Q: What is the target, and where does the binder sit?

A: It is a Bacillus protein containing a LexA repressor DNA-binding domain. The site spans its N-terminal strand, the following helix and its C-terminal end. The structures and binding effects described here, however plausible, are computed rather than measured.

Q: Here is the target: MRKITERQFETLQVIENYINEKGFAPTYRELMNMLGLTSPSTVKGLLDALKRKEYVTWEAGSPRTLKVIK

And here is the starting nanobody, numbered sequentially rather than by an antibody scheme: QVQLVESGGGLVQAGGSLRLSCAASGSTGSIYYAGWYRQAPGKERELVAAIRMNGATEYADSVKGRFTISRDNAKNTVYLQMNSLKPEDTAVYYCNFILPKKDGGYVDFNEYWGKGTPVTVSS

Predicted structure:
């Protein structure tokens, strides 16, 4: 598995915990709030890095389709 | 160096129980993912049960309600309680750990496999 930053790992854990508790994926805004971020572009950057490294996937243009691959 | 040590396999009559253990030596960190896999002769290795870092579990349909995965993080050990065993549960059982390790501001995920423990369920 490819290395990720500690912030990317924290992001992955927040996503996993949300899905486990709620039964559906978080939105960008929900994820932003849980990570203590004020910019959606920062959240997008974290998610794009995780997707590039094959830790997460989603359907473009479809809300709440974010999922953790492993 | 991390090594996985499996125990608890053996021969048991149908309807019986076994408890498999898998301990990680040389590690004190969190377990990101732990799974039990099995492989019967002539078949592909298949997932039996898994437990994630947040405690979420997953089971193969063929073992739901009969098998329970659990963990003891203080001992870096994962268990598979196998109840109501059937001859089709006969296989070599392998444990699999994914352990996170900090490496210069990064997290590296190291995967480990046990050597396998045979389980035979007689009719």
């Amino acid at each position: 598995m490819r290395k990720i930053t500690e912030r990317q790992f924290e992001t992955l854990q927040v996503i996993e915990n949300y899905i486990n508790e709620k039964g559906f994926a978080p939105t960008y805004r929900e994820l932003m709030n849980m990570l203590g971020l004020t910019s959606p572009s920062t959240v997008k950057g974290l998610l794009d890095a995780l997707k590039r490294k094959e830790y997460v996937t989603w359907e473009a243009g479809s809300p709440r389709t974010l999922k953790v691959i492993k | 160096q991390v090594q996985l040590v499996e125990s608890g396999g053996g021969l048991v009559q149908a309807g019986g129980s076994l408890r498999l253990s898998c301990a990680a030596s040389g590690s004190t960190g969190s377990i990101y993912y732990a799974g039990w896999y099995r492989q019967a002769p002539g078949k592909e290795r298949e997932l039996v049960a898994a437990i994630r870092m947040n405690g979420a579990t997953e089971y193969a349909d063929s073992v739901k309600g009969r098998f329970t995965i659990s963990r003891d993080n203080a001992k870096n050990t994962v268990y598979l309680q196998m109840n109501s065993l059937k001859p089709e549960d006969t296989a070599v059982y392998y444990c699999n750990f994914i352990l996170p390790k900090k490496d210069g501001g990064y997290v590296d995920f190291n995967e480990y496999w046990g050597k396998g423990t045979p389980v035979t369920v007689s009719s």

How do they meet?

A: CDR3 runs along the target's strand, while CDR1 and CDR2 reach the helix. Each round is compared with the baseline, the best design so far.

Q: How would you characterise the effect of E58K+N110W?

A: Predicted binding improves, and both replacements enter the baseline. Neither position 58 in CDR2 nor 110 in CDR3 touches the target consistently, before or after. Contacts shift elsewhere, with binder Met53 gaining packing and binder Arg52 losing its salt bridge, but they offer no clear explanation, and neither replacement can take the credit alone.

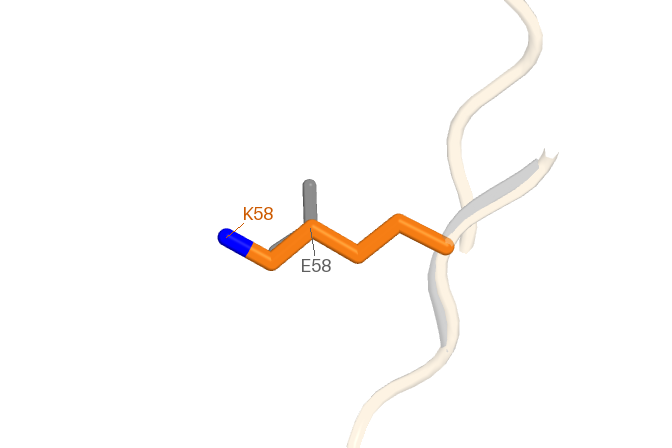
E58K, with the old binder laid onto the new pose, the old side chain gray and the new orange; target residues, blue in other close-ups, are too distant to draw. Each close-up shows one of several predicted models, with close polar atoms joined by dashes; the discussion ignores those that don't recur across predictions.

Q: True or false: with Y32M, the nanobody binds less well than the baseline.

A: True, predicted binding is far worse, so Tyr32 stays. This CDR1 residue rests against the target's Met1, Tyr55 and Lys70 and hydrogen-bonds to the Lys70 backbone. Methionine yields no reliable pose, perhaps because it lacks both ring and hydroxyl.

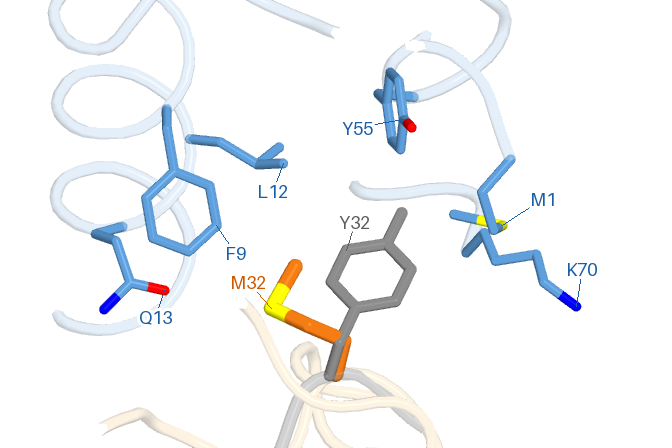
Y32M laid onto the earlier pose, with target residues including Met1, Tyr55 and Lys70.

Q: Does it bind better with P100V?

A: Yes, it is predicted to, and Val100 joins the baseline. Both proline and valine touch the target's Phe9 from CDR3, but valine may let the loop settle differently. Binder Tyr32 also trades the target's Met1 and Tyr55 for Phe9 and Glu16, hydrogen-bonding to the latter.

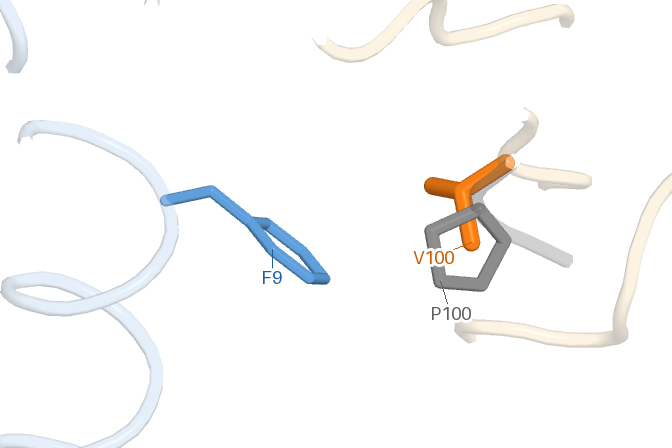
P100V beside target Phe9.

Q: Is the E111D variant going to bind worse?

A: No, about equally in the prediction, and the baseline keeps Glu111. Either acid in CDR3 forms a salt bridge with the target's Lys70, so the shorter reach seems sufficient here.

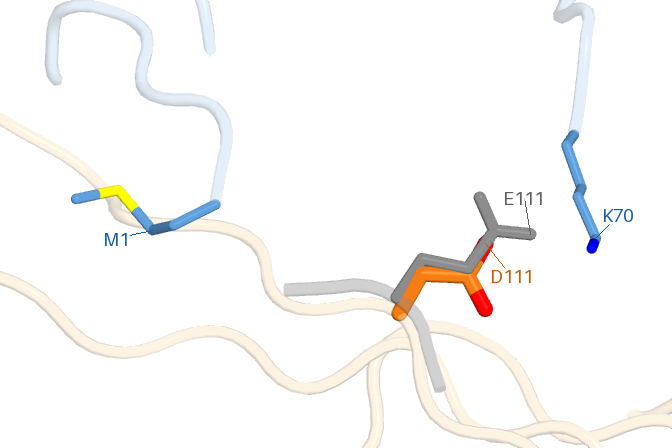
E111D with target Met1 and Lys70.

Q: Imagine the baseline with only Y32D changed. How would its affinity compare?

A: Its expected affinity is much lower, so tyrosine remains. Binder Tyr32 now lies against the target's Phe9, Leu12 and Glu16. Aspartate leaves the pose uncertain; it plausibly covers the hydrophobic pair poorly and repels Glu16.

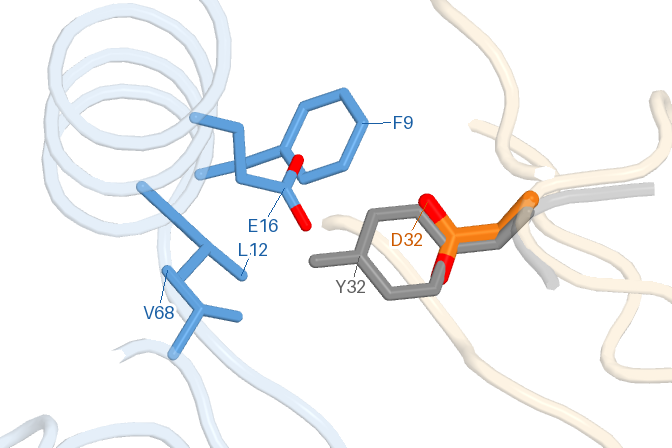
Y32D with target Phe9, Leu12, Glu16 and Val68.

Q: Would V107Y strengthen the grip?

A: No, the modelled grip weakens, and Val107 stays. Both CDR3 residues form a backbone hydrogen bond with the target's Ile4 and touch its Glu6 and Phe9. Binder Lys102 even gains a salt bridge to Glu6, so the contacts do not explain the loss.

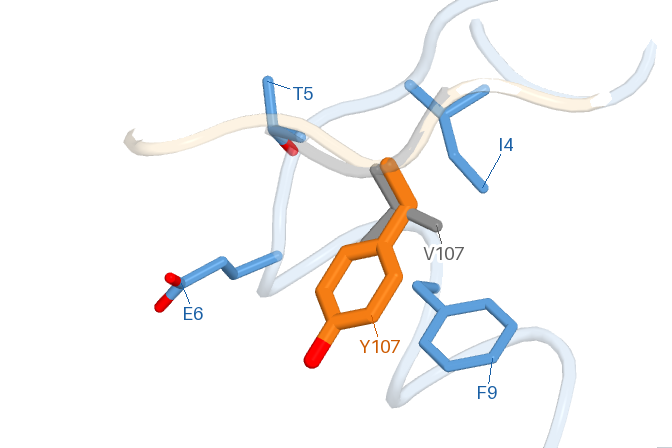
V107Y with target Ile4, Thr5, Glu6 and Phe9.

Q: What does N54I do to binding?

A: Predicted binding suffers, so Asn54 is kept. Its hydrogen bond from CDR2 to the target's Asn17 gives way to packing against Glu16, Asn17 and Asn20, a polar patch that probably suits isoleucine poorly. Binder Phe109 also loses its backbone bond to target Arg2.

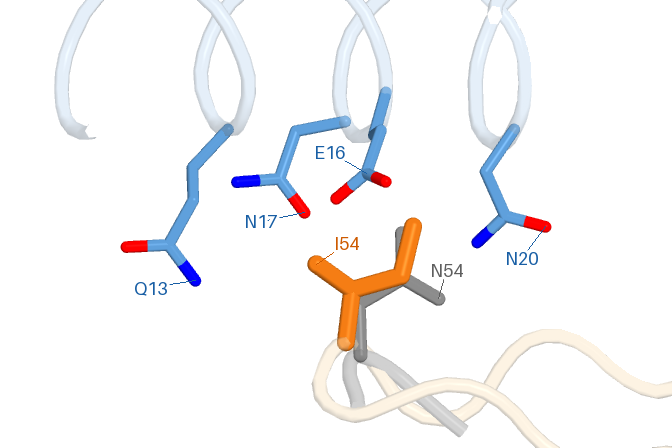
N54I with target Gln13, Glu16, Asn17 and Asn20.

Q: True or false: N96F+V107G binds less well than the baseline.

A: True, by a wide computed margin, and neither CDR3 replacement is kept. In the baseline, Asn96 hydrogen-bonds to target Lys70, and Val107 nestles against target Glu6 and Phe9. The variant cannot be placed with confidence. Phenylalanine removes a polar group and glycine removes packing surface, so either or both could be responsible.

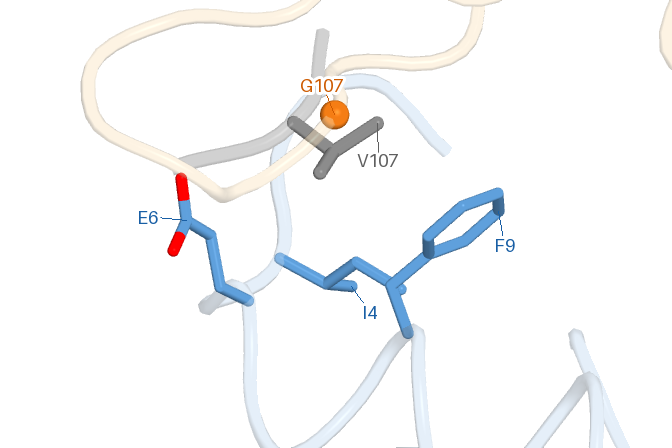
V107G laid onto the earlier pose, with target Ile4, Glu6 and Phe9.

Q: Does V107L make it bind better?

A: No, it is predicted to bind far worse, so valine stays. Leucine retains the contacts with target Ile4, Glu6 and Phe9, but two flanking backbone bonds disappear: binder Gly105 to target Glu6, and binder Phe109 to target Arg2. Compact, beta-branched valine may support this strand pairing better than leucine or tyrosine.

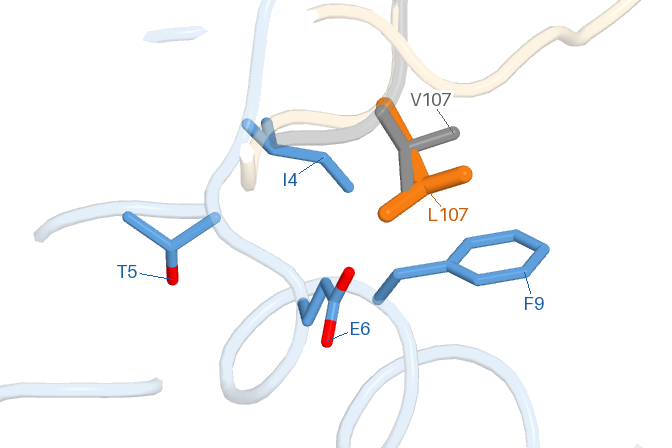
V107L with target Ile4, Thr5, Glu6 and Phe9.

Q: Will the R52H variant bind worse?

A: Yes, worse in the model, and Arg52 remains. In the current baseline, this CDR2 arginine forms a salt bridge with the target's Glu16 and a hydrogen bond to its Lys70 backbone. Histidine touches and hydrogen-bonds to Glu16 only, probably lacking the reach and charge to do both jobs. Binder Ala56 also loses contact with target Asn20.

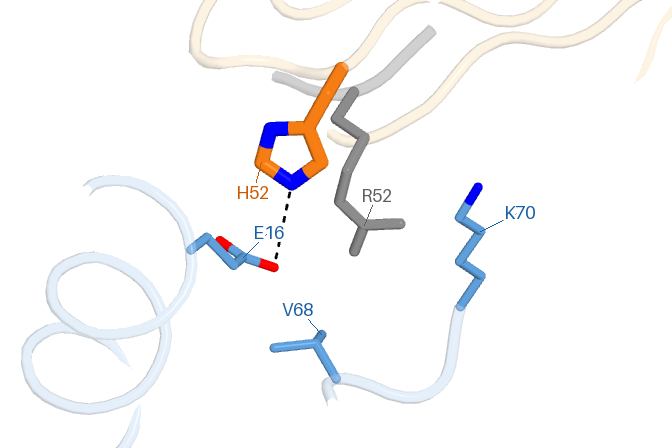
R52H with target Glu16, Val68 and Lys70.

Q: Suppose the only change is Y32V. How does affinity compare?

A: Predicted affinity is far lower, so the baseline stands. No dependable pose emerges. Valine presumably cannot span the target's Phe9 and Leu12, and its side chain cannot hydrogen-bond to Glu16 as tyrosine does. As with methionine, being hydrophobic seems insufficient.

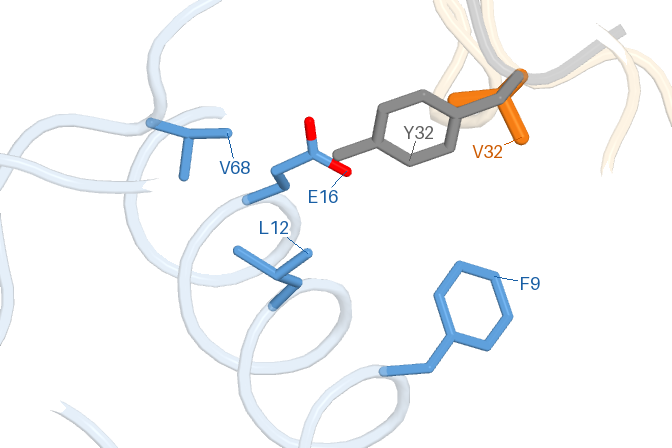
Y32V with target Phe9, Leu12, Glu16 and Val68.

Q: Would F109S tighten the hold on the target?

A: Yes, computed binding strengthens, and Ser109 enters the baseline. This CDR3 position gives up packing against the target's Ile4, Phe9 and Tyr55, keeps its backbone bond to Arg2, and gains a hydrogen bond to Tyr55. A small polar partner may fit here better than a bulky ring.

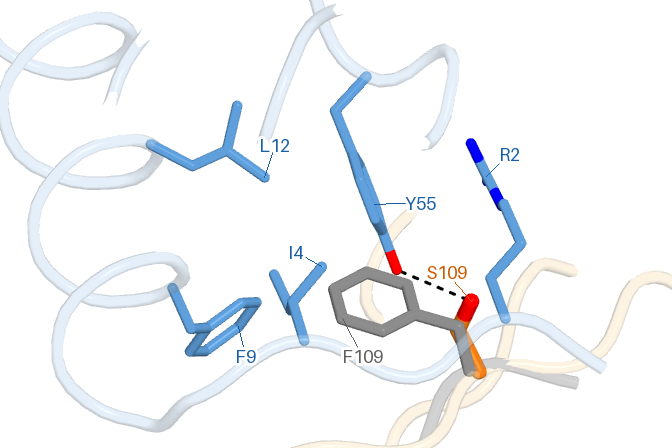
F109S with target Arg2, Ile4, Phe9, Leu12 and Tyr55.

Q: Describe the effect of K101R+E111D.

A: Predicted binding suffers badly, and both CDR3 replacements are dropped. In the baseline, Lys101 has no lasting target contact and Glu111 pairs with target Lys70; the variant has no trustworthy pose. E111D alone is neutral on an earlier baseline, so the cause is unclear.

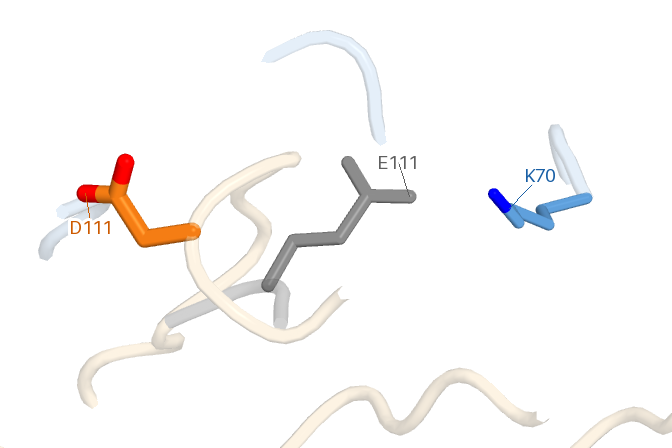
E111D laid onto the earlier pose, with target Lys70.

Q: True or false: with R52L, binding falls short of the baseline.

A: True, far short in the prediction, so arginine stays. Leucine only grazes the target's Glu16, with neither the salt bridge nor the bond to the Lys70 backbone. Histidine's smaller loss suggests that retaining some polar bonding helps.

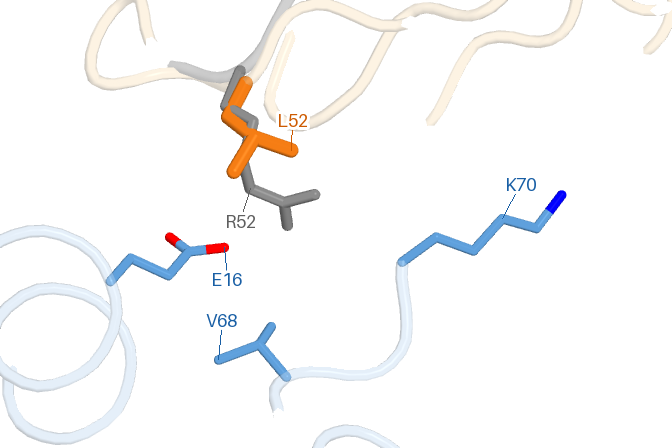
R52L with target Glu16, Val68 and Lys70.

Q: Is binding better with S109G?

A: No, modelled binding is far worse, and Ser109 stays. Glycine loses the hydrogen bond to the target's Tyr55, and its backbone bonds to Met1 instead of Arg2. Binder Asp108 and Trp110 both lose their current packing against Met1. Serine's advantage therefore seems to involve its hydroxyl or its more restrained backbone, beyond small size.

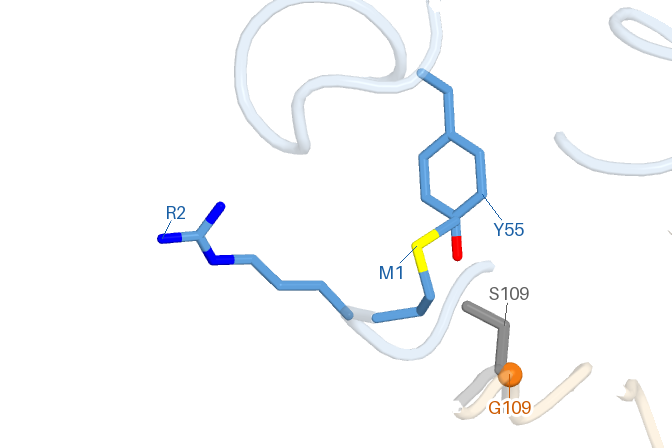
S109G with target Met1, Arg2 and Tyr55.

Q: Is Y33T going to bind worse?

A: Yes, much worse by prediction, so Tyr33 is retained. Its CDR1 ring lies against the target's Lys70, which threonine hardly reaches. Binder Asn96 and Glu111 also lose their bonds to that lysine, suggesting that the ring holds it in position.

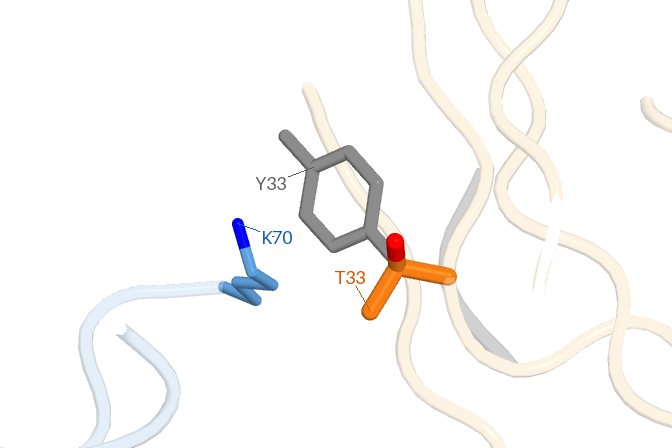
Y33T beside target Lys70.

Q: Picture the baseline with K101R+D108V. How would affinity compare?

A: Expected affinity is roughly unchanged, and the pair is not adopted. In CDR3, Arg101, like lysine, makes no persistent target contact, while Val108 still touches target Met1 but loses the salt bridge to Lys3. Binder Asp103 loses its Lys3 bridge too, and binder Tyr37 gains a possibly compensating hydrogen bond to target Lys70.

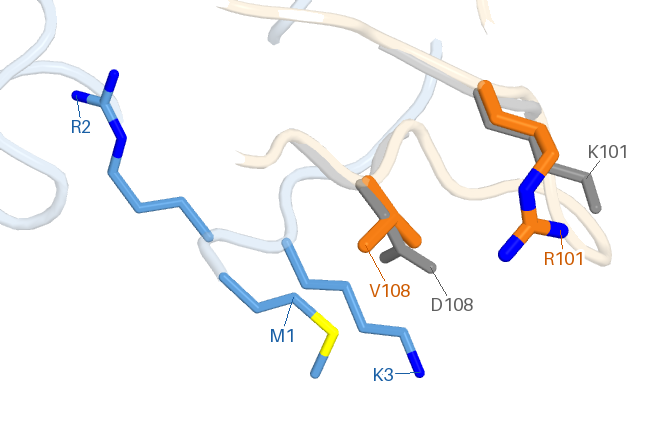
K101R+D108V with target Met1, Arg2 and Lys3.

Q: Would D103V strengthen the grip?

A: No, predicted binding stays about level, and the baseline keeps Asp103. Valine forfeits the salt bridge from CDR3 to the target's Lys3 and finds no stable contact instead, so that bridge appears to contribute little.

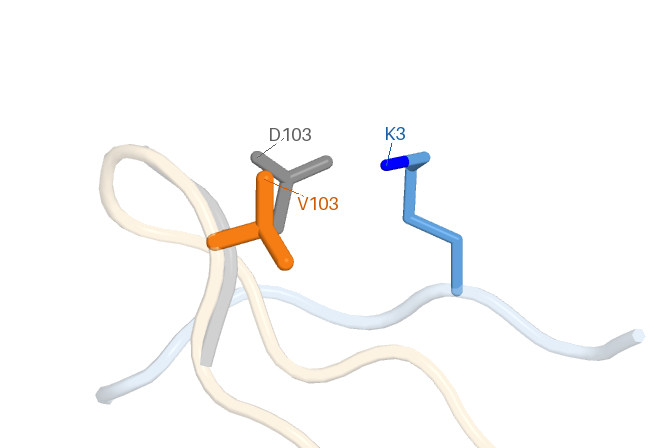
D103V with target Lys3.

Q: Which design is best overall?

A: The one carrying E58K+P100V+F109S+N110W, which has a confidently modelled interface and is predicted to bind far better than the start.

Its sequence is: QVQLVESGGGLVQAGGSLRLSCAASGSTGSIYYAGWYRQAPGKERELVAAIRMNGATKYADSVKGRFTISRDNAKNTVYLQMNSLKPEDTAVYYCNFILVKKDGGYVDSWEYWGKGTPVTVSS

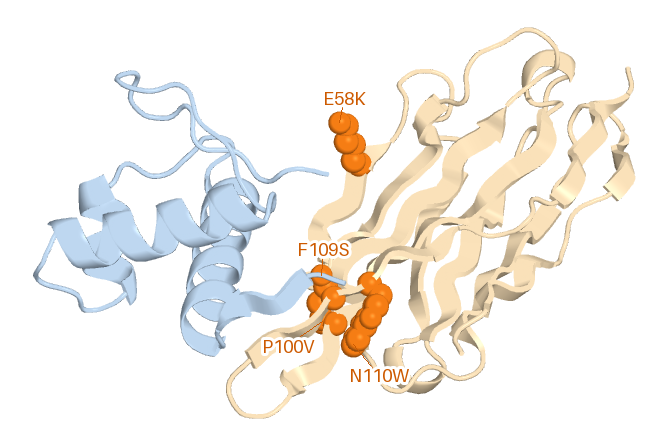
The whole final complex, with the target pale blue, the binder pale orange and side chains that differ from the start as orange spheres.

Q: What does this target want from a binder?

A: Along the target's strand, the predictions favor CDR3 backbone pairing through Gly105, Val107 and Ser109, with compact valines at 100 and 107 against target Phe9 and serine hydrogen-bonding to target Tyr55. On the helix, they favor the ring and hydroxyl of binder Tyr32, a long, positive Arg52 for target Glu16, and a polar Asn54 for target Asn17. Around target Lys70, they favor the binder's aromatic Tyr33, accompanied by Asn96 and an acid at 111.

They argue against non-aromatic residues at binder positions 32 and 33, shorter or uncharged ones at 52, a hydrophobic one at 54, extra bulk at 107 and glycine at 109. Salt bridges to target Lys3 appear more negotiable.